Q: What is the target, and where does the antibody sit on it?

A: It is an Adlercreutzia protein containing an aminotransferase class I/class II large domain, and the sequence used may be just one domain. The site combines loops, helical segments and a little strand, mixing charged and nonpolar side chains. All structures and binding changes here are computed predictions, not observations.

Q: Here is the target sequence: MIATYVLQNKEAVYKRNKKIVEENLAIVKEWVDKEPRVTLQFPKNISTSFIKLDVPMETEEFCIKLLKEKGVLLVPGNRFERPGYARLGYCTDAETLKKGLHELSLFLRQFD

And here is the starting antibody Fv: VH: EVQLVQSGAEVKKPGASVKVSCKASGYTSTYNKFYWVRQAPGQGLEWIGEIYPGYGKTNFNEKFKSRATLTVDTSTSTAYLELSSLRSEDTAVYYCARGFALKYWGQGTLVTVSS VL: DIQMTQSPSSLSASVGDRVTITCKASQNIAYKLAWFQQKPGKAPKGLIYSADTLQSGVPSRFSGSGSGTDFTLTISSLQPEDFATYYCQQNRKRPWTFGQGTKVEIK

In silico complex, binder last:
Amino acid sequence: MIATYVLQNKEAVYKRNKKIVEENLAIVKEWVDKEPRVTLQFPKNISTSFIKLDVPMETEEFCIKLLKEKGVLLVPGNRFERPGYARLGYCTDAETLKKGLHELSLFLRQFD
Amino acid sequence: EVQLVQSGAEVKKPGASVKVSCKASGYTSTYNKFYWVRQAPGQGLEWIGEIYPGYGKTNFNEKFKSRATLTVDTSTSTAYLELSSLRSEDTAVYYCARGFALKYWGQGTLVTVSS
Amino acid sequence: DIQMTQSPSSLSASVGDRVTITCKASQNIAYKLAWFQQKPGKAPKGLIYSADTLQSGVPSRFSGSGSGTDFTLTISSLQPEDFATYYCQQNRKRPWTFGQGTKVEIK
Repeated sequence: MIATYVLQNKEAVYKRNKKIVEENLAIVKEWVDKEPRVTLQFPKNISTSFIKLDVPMETEEFCIKLLKEKGVLLVPGNRFERPGYARLGYCTDAETLKKGLHELSLFLRQFD
Repeated sequence: EVQLVQSGAEVKKPGASVKVSCKASGYTSTYNKFYWVRQAPGQGLEWIGEIYPGYGKTNFNEKFKSRATLTVDTSTSTAYLELSSLRSEDTAVYYCARGFALKYWGQGTLVTVSS
Repeated sequence: DIQMTQSPSSLSASVGDRVTITCKASQNIAYKLAWFQQKPGKAPKGLIYSADTLQSGVPSRFSGSGSGTDFTLTISSLQPEDFATYYCQQNRKRPWTFGQGTKVEIK
């Protein structure tokens, strides 16, 4: 009885997490499609994506400035042997993700 | 107001090099790329390459990469395109451009390559 | 390289006409397409970026639409100053490539 209940709850949790990641990936893809300075690299059904940045500085410097000025965290890809790329996490609620992408776009406009 | 003023027309022989200048004014930021695009007589537009001033990073159309050099003198806000080993098919108007989605363009520099 | 193909190559139209120019990409470029206007002897001028967004100062009679591989520039009511050659350009993947152009002439 208890084992059956636990299996049912575990399956529900897995389905919910998959749905959140799928919905958030769609949000990221739509944003990337419109953002001129960013392209998507390795868009898989995972909680992170690598994005390629077209910016006038090294990626690590960019990520540090972005975090300091906008509070948006990107992990520079040079630590993953992917210079010029950054990791974008989207295992959060959709509202927070959309706000973060908006702030990233505003930050990118200063280089336009 | 943004202005891009290019150097004057050039006539060159095959095998020579040409260096076209592009002086920018009206920009307050040093982060904006210079783009270089050419247009052969009666033809469409062809991207050559781009450079971030100060940072110095360049990207080239592979067609030109072995013969093109892009530089910027940040003290004068002047970009340079140098194209070596010229051929008759390099005869074109050469444009510099800047700004979001190539908003601002120079007046163009005609380079004629003839024997 | 991503090839951009415009249609038609040229057209004749009268002032007040609605003009439609198409641009097809050889692969998916999402919304990463710009439109340019060029008059004889002049440098190109940016009209539209991101497929559908007007550059500042561009008249509202110009509009863009499309995504993926098929894009359209529309001039809702052609004016005398609109007779020019129009180019599309993709900025999805380097090298940035342009269409061959569409010449709009007075009928």

Numbering runs sequentially along each chain. What does heavy-chain Lys33 to Pro do in CDR-H1?

A: It is predicted to boost binding, and this candidate becomes the parent sequence. Lysine forms a salt bridge with target Asp54, whereas proline rests against target Asp112. Heavy-chain Glu50 also no longer sits near Asp54, so relief of that repulsion may help offset the lost bridge.

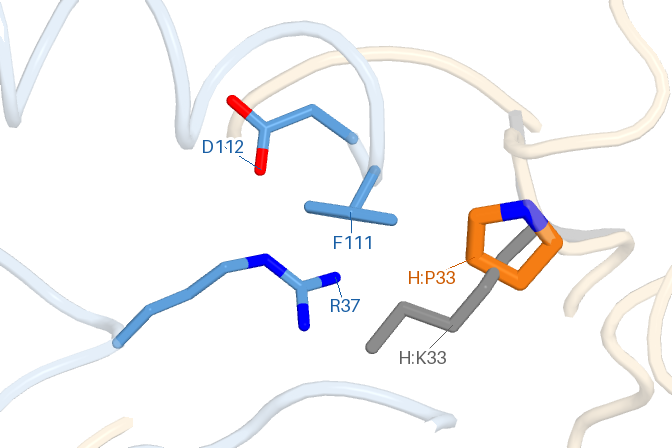
Heavy-chain Lys33 to Pro, with the old side chain gray, the new one orange, and target Arg37, Phe111 and Asp112 blue. These views use one predicted model apiece and draw its polar contacts as dashes; the description keeps to bonds found in a majority of the models.

Q: What about heavy-chain Tyr52 to Glu with light-chain Lys32 to His?

A: Predicted affinity is much lower. In the parent sequence, the CDR-H2 tyrosine hydrogen-bonds to target Arg37 and touches Pro56, while the CDR-L1 lysine bonds to the backbone of target Val32, Glu35 and Val38. Histidine probably cannot match that reach, but the candidate has no reliable modelled placement, and either mutation could be responsible.

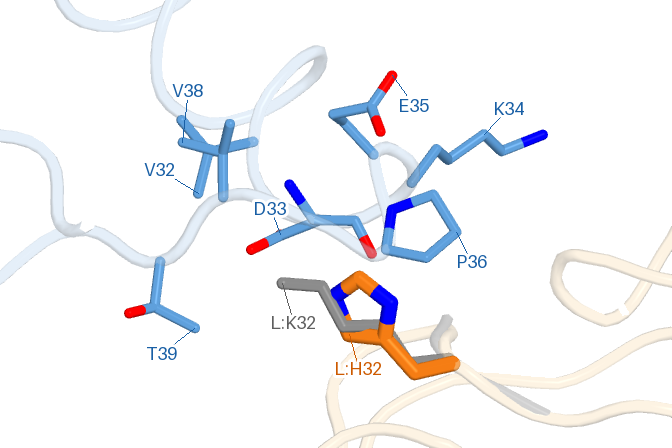
Light-chain Lys32 to His, overlaid on the parent complex near target Val32, Glu35 and Val38.

Q: And heavy-chain Tyr52 to Arg with heavy-chain Tyr55 to Ser?

A: The pair is predicted to be severely damaging. Both tyrosines lie against target Pro56, and Tyr55 also covers target Met57 and Phe111. Polar replacements may suit this nonpolar patch poorly, though their contacts cannot be modelled with confidence.

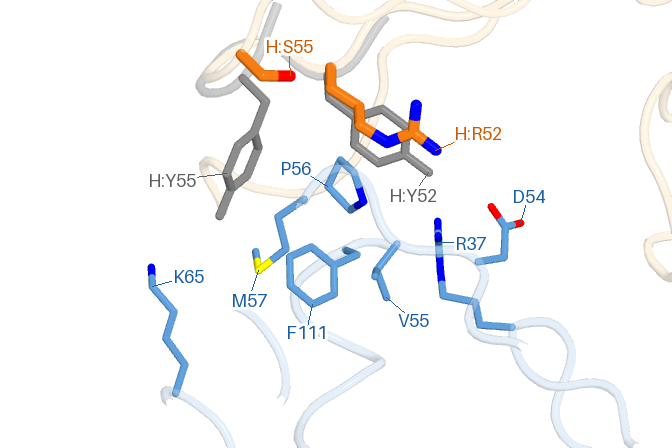
Heavy-chain Tyr52 to Arg and Tyr55 to Ser, overlaid near target Arg37, Pro56, Met57 and Phe111.

Q: How does heavy-chain Asn32 to Leu fare?

A: It is far inferior by the score. Asparagine hydrogen-bonds to the backbone of target Gln110 and touches Asp112. No dependable arrangement emerges for leucine, whose nonpolar bulk may fit badly against this end of the target chain.

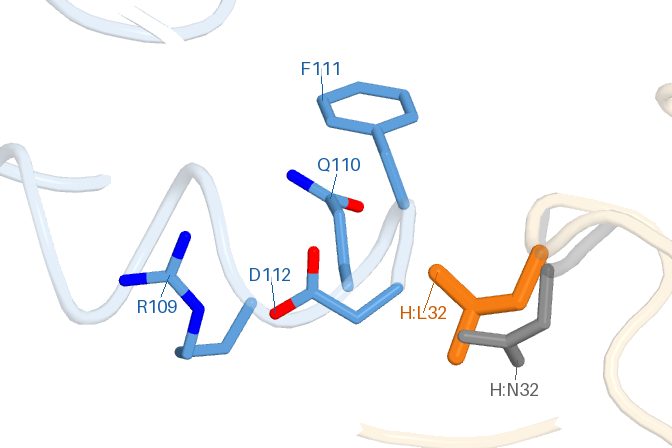
Heavy-chain Asn32 to Leu, overlaid near target Gln110 and Asp112.

Q: What does light-chain Ser50 to Asp do in CDR-L2?

A: It is predicted to diminish binding. Serine's hydrogen bond to the backbone of target Lys34 gives way to simple contact, with no new salt bridge despite the opposite charges. Light-chain Arg94 also ends up near target Arg37, a possible source of repulsion.

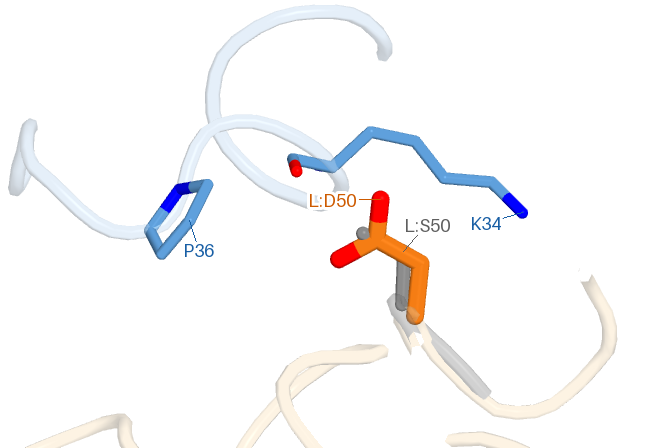
Light-chain Ser50 to Asp beside target Lys34 and Pro36.

Q: And light-chain Ser50 to Arg?

A: That is predicted to be tolerated, and the parent sequence stays. Arginine leans on target Lys34 without the backbone bond, and light-chain Asp52 loses its salt bridge to that lysine. Losing serine's bond is therefore unlikely to explain the aspartate result alone.

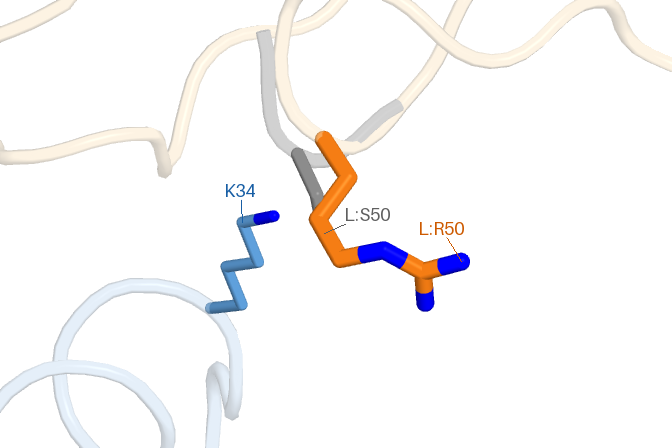
Light-chain Ser50 to Arg beside target Lys34.

Q: What happens with heavy-chain Tyr55 to Lys?

A: Predicted affinity is far lower. The ring that covers target Pro56, Met57 and Phe111 is gone. A positive charge may be unwelcome on that patch, near target Lys65, but the candidate's placement is too uncertain to tell.

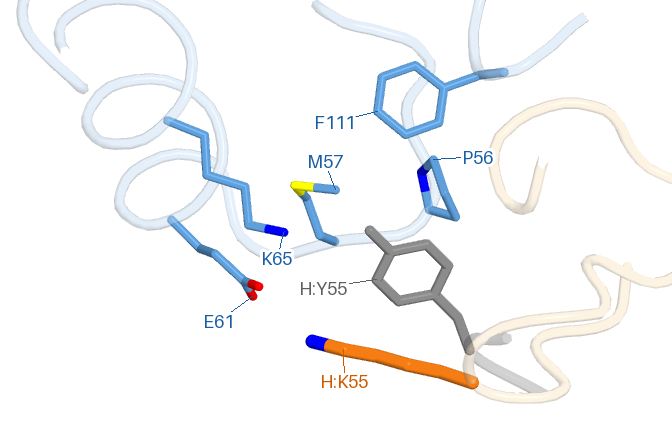
Heavy-chain Tyr55 to Lys, overlaid near target Pro56, Met57, Lys65 and Phe111.

Q: What about heavy-chain Tyr52 to Trp?

A: It is predicted to be strongly damaging. Tryptophan touches target Arg37, Pro56 and Phe111 but lacks tyrosine's hydrogen bond to Arg37. Heavy-chain Phe100 also loses target Arg109, and light-chain Lys32 loses target Asp33, suggesting that the larger ring disturbs the wider fit.

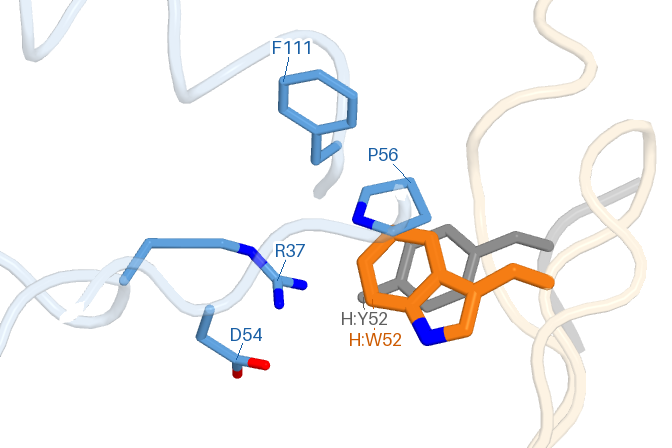
Heavy-chain Tyr52 to Trp among target Arg37, Pro56 and Phe111.

Q: And heavy-chain Phe100 to Leu in CDR-H3?

A: It is about level by the score and is not kept. Phenylalanine spans target Pro36, Arg109 and Asp112, while leucine reaches only Asp112. The ring's extra coverage appears dispensable.

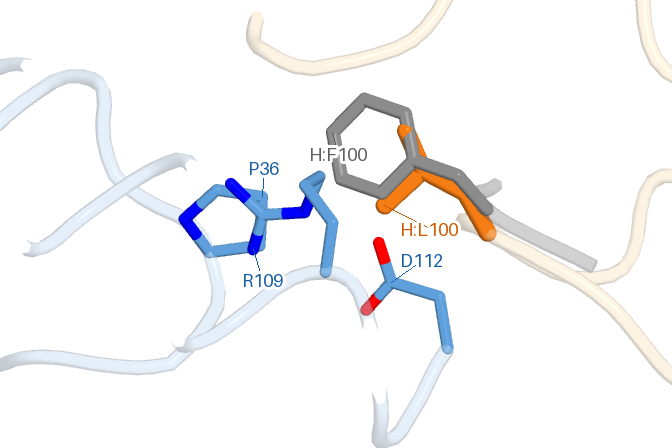
Heavy-chain Phe100 to Leu with target Pro36, Arg109 and Asp112.

Q: How do heavy-chain Ser29 to Tyr and Tyr52 to Met fare together?

A: They are predicted to diminish binding sharply. The serine has no steady contact in the parent sequence, while methionine lacks the hydroxyl that tyrosine can offer target Arg37. Without a trustworthy model of the complex, that loss cannot be separated from the added bulk at position 29.

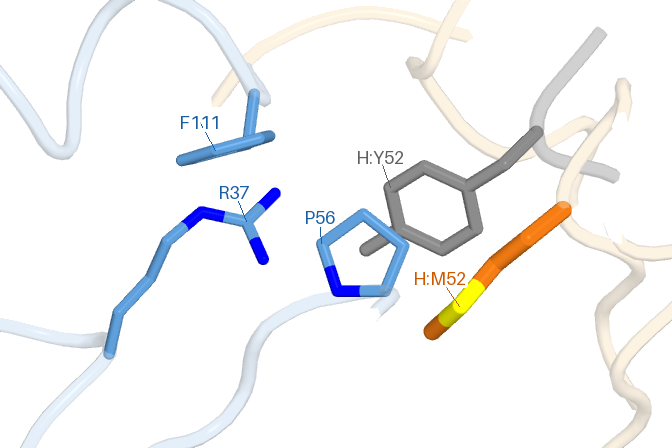
Heavy-chain Tyr52 to Met with target Arg37, Pro56 and Phe111.

Q: What about heavy-chain Asn32 to Tyr with heavy-chain Phe100 to Asn?

A: This candidate is far inferior by the score. The new tyrosine touches target Gln110 without the old backbone bond, and position 100 retains only target Asp112. Heavy-chain Tyr27 also loses its bond to the Asp112 backbone. Crowding at position 32 would fit the leucine result there, though both mutations may contribute.

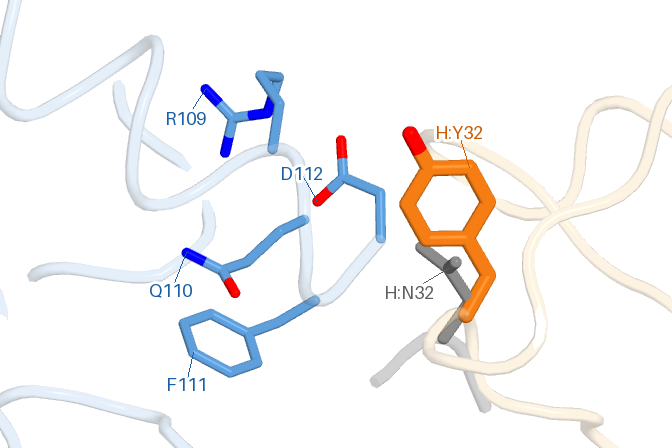
Heavy-chain Asn32 to Tyr near target Gln110 and Asp112.

Q: And heavy-chain Asn32 to Gly with light-chain Lys93 to Glu?

A: The pair is predicted to be advantageous, and both enter the parent sequence. Glycine only grazes target Gln110, Phe111 and Asp112, but heavy-chain Ser29 now bonds to the Gln110 backbone in asparagine's place. Glycine may let the loop settle differently. Neither residue at light-chain position 93 makes steady contact, yet the charge reversal could matter, so neither mutation gets sole credit.

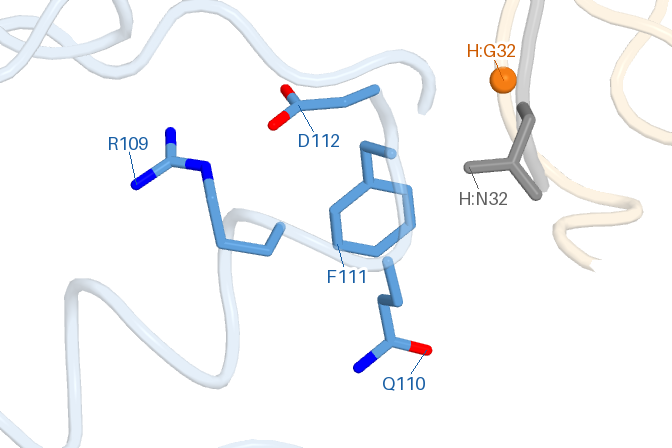
Heavy-chain Asn32 to Gly near target Gln110, Phe111 and Asp112.

Q: What does heavy-chain Tyr31 to Asn do?

A: Predicted affinity is essentially unchanged, so tyrosine stays. Its ring lies against target Gln110 and Phe111. Asparagine keeps the Phe111 contact and hydrogen-bonds to Gln110, plausibly an even trade.

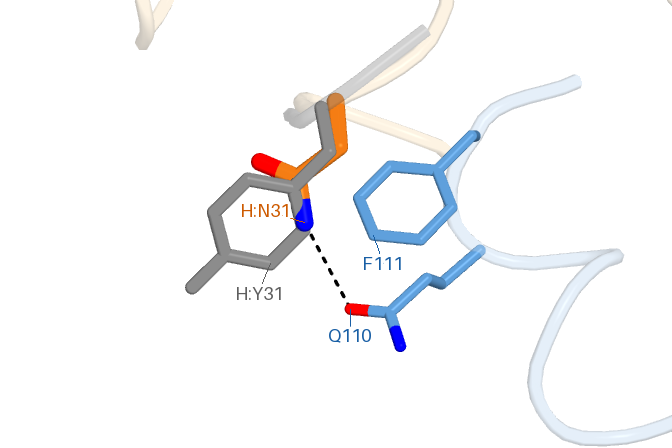
Heavy-chain Tyr31 to Asn beside target Gln110 and Phe111.

Q: How does light-chain Ser50 to Arg behave in this parent sequence?

A: Again it is predicted to be tolerated and is not adopted. Contact with target Lys34 replaces the backbone bond, and the salt bridge from light-chain Asp52 disappears as before, suggesting that this bridge is not essential.

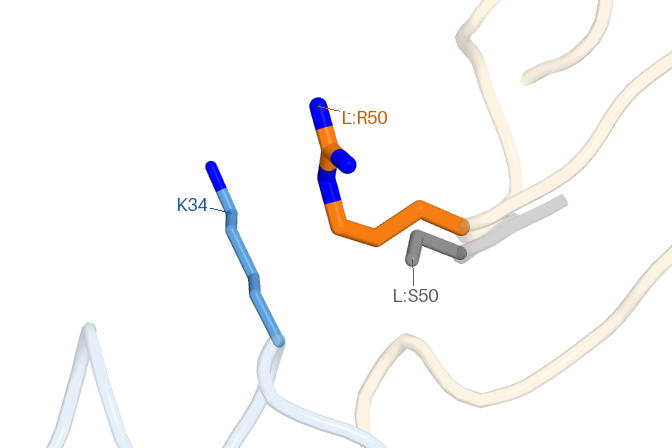
Light-chain Ser50 to Arg next to target Lys34.

Q: What about heavy-chain Tyr52 to Val with light-chain Ser50 to Asp?

A: Predicted affinity is much lower. Valine keeps target Pro56 but loses Arg37, and aspartate scarcely reaches target Lys34. Light-chain Arg94 again approaches target Arg37. Since the aspartate is unfavorable alone in the earlier parent sequence, valine's share is unclear.

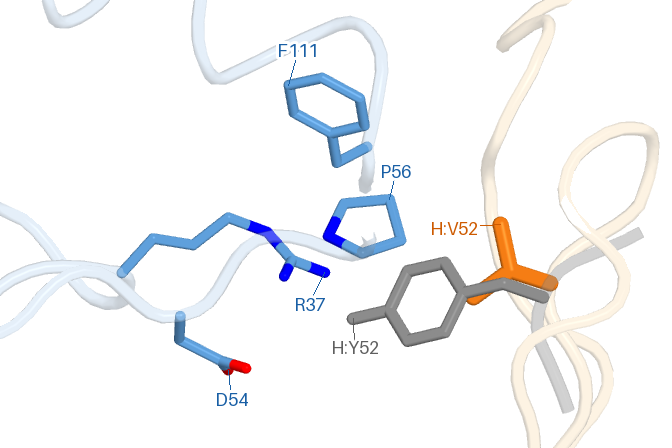
Heavy-chain Tyr52 to Val with target Arg37 and Pro56.

Q: And heavy-chain Tyr31 to Trp with heavy-chain Tyr55 to Gly?

A: The candidate is comparable by the score, and the parent sequence stands. Glycine gives up the contacts with target Pro56, Met57 and Phe111, while tryptophan trades target Gln110 for Met57 and keeps Phe111. One loop may be covering the patch that the other vacates.

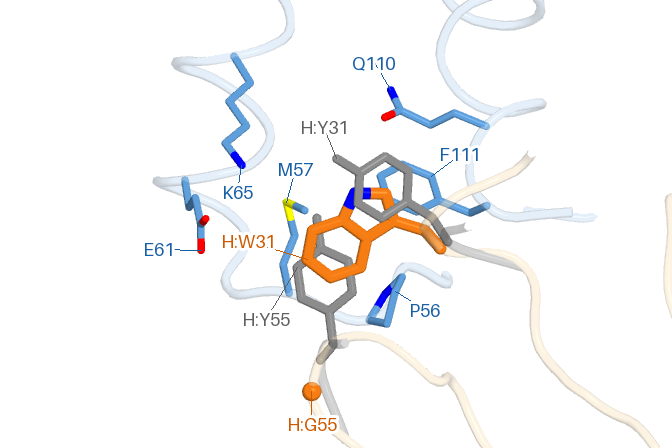
Heavy-chain Tyr31 to Trp and Tyr55 to Gly around target Pro56, Met57 and Phe111.

Q: What happens with heavy-chain Tyr52 to Ser and Phe100 to Leu?

A: Together they are predicted to be tolerated, but are not carried forward. Serine touches target Pro56 with no bond to Arg37, and leucine keeps target Pro36 and Asp112 but not Arg109. The Arg37 bond thus seems dispensable here. The contacts do not explain why this candidate fares better than others altered at position 52.

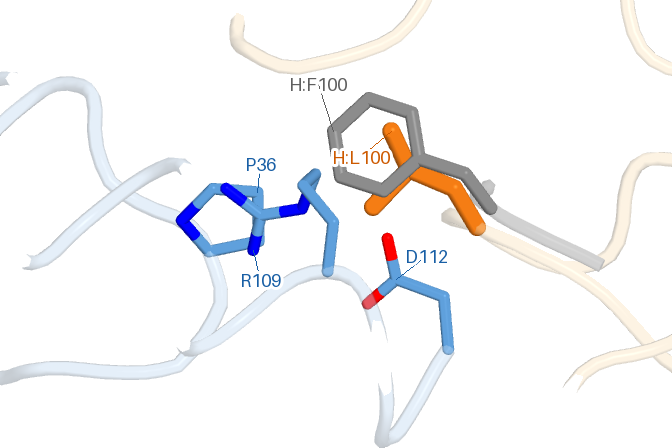
Heavy-chain Phe100 to Leu near target Pro36, Arg109 and Asp112.

Q: What about heavy-chain Ser29 to Gly with heavy-chain Tyr35 to Ile?

A: Predicted affinity is about the same, and neither is kept. Serine's bond to target Gln110 and tyrosine's faint contact with target Arg37 vanish. New backbone-to-backbone bonds may compensate, joining heavy-chain Tyr31 and Gly32 to target Gln110, and heavy-chain Gly99 to target Asp112.

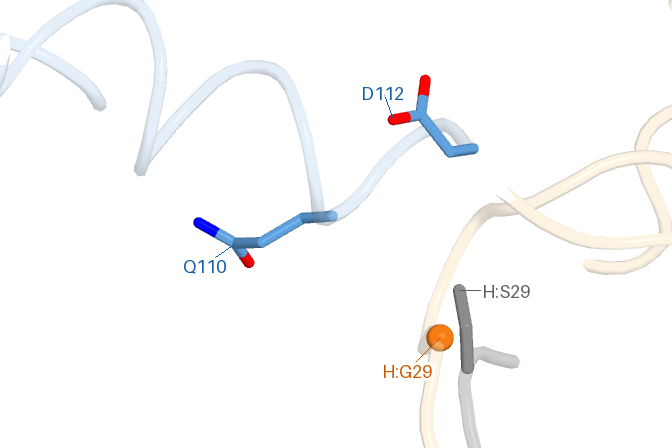
Heavy-chain Ser29 to Gly near target Gln110 and Asp112.

Q: Which design is best overall?

A: It carries heavy-chain Lys33 to Pro, heavy-chain Asn32 to Gly and light-chain Lys93 to Glu. Its predicted affinity is far higher than the starting antibody's, with moderate confidence in the modelled interface.

Its sequence is: VH: EVQLVQSGAEVKKPGASVKVSCKASGYTSTYGPFYWVRQAPGQGLEWIGEIYPGYGKTNFNEKFKSRATLTVDTSTSTAYLELSSLRSEDTAVYYCARGFALKYWGQGTLVTVSS VL: DIQMTQSPSSLSASVGDRVTITCKASQNIAYKLAWFQQKPGKAPKGLIYSADTLQSGVPSRFSGSGSGTDFTLTISSLQPEDFATYYCQQNRERPWTFGQGTKVEIK

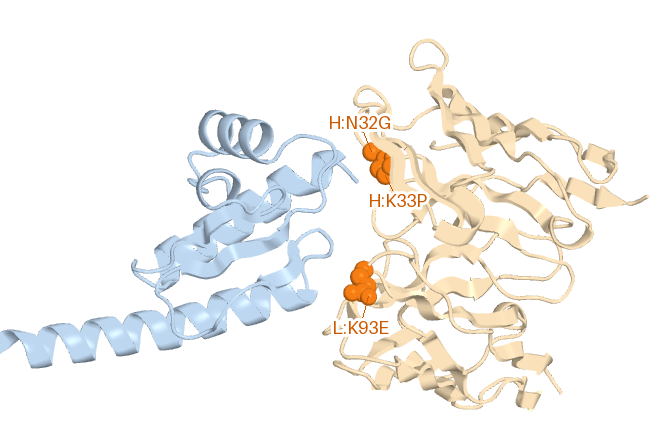
The whole final complex, with the target pale blue, the binder pale orange and side chains that differ from the start as orange spheres.

Q: What does this target want from a binder?

A: The predictions favor a compact CDR-H1 against target Gln110 to Asp112, with proline at heavy-chain 33 and probably glycine at 32, which appears only alongside light-chain Glu93. They favor aromatic cover for target Met57 and Phe111, from heavy-chain Tyr55 or perhaps heavy-chain Trp31. Tyrosine is the safest choice at heavy-chain 52, facing target Arg37 and Pro56, although serine is tolerated in one pairing. Heavy-chain 100 accepts either phenylalanine or leucine.

Light-chain Lys32 supplies hydrogen bonds to the target backbone, though its contribution is never isolated, and light-chain 50 accepts serine or arginine. The predictions disfavor bulk at heavy-chain 32, tryptophan at heavy-chain 52, lysine at heavy-chain 55 and aspartate at light-chain 50.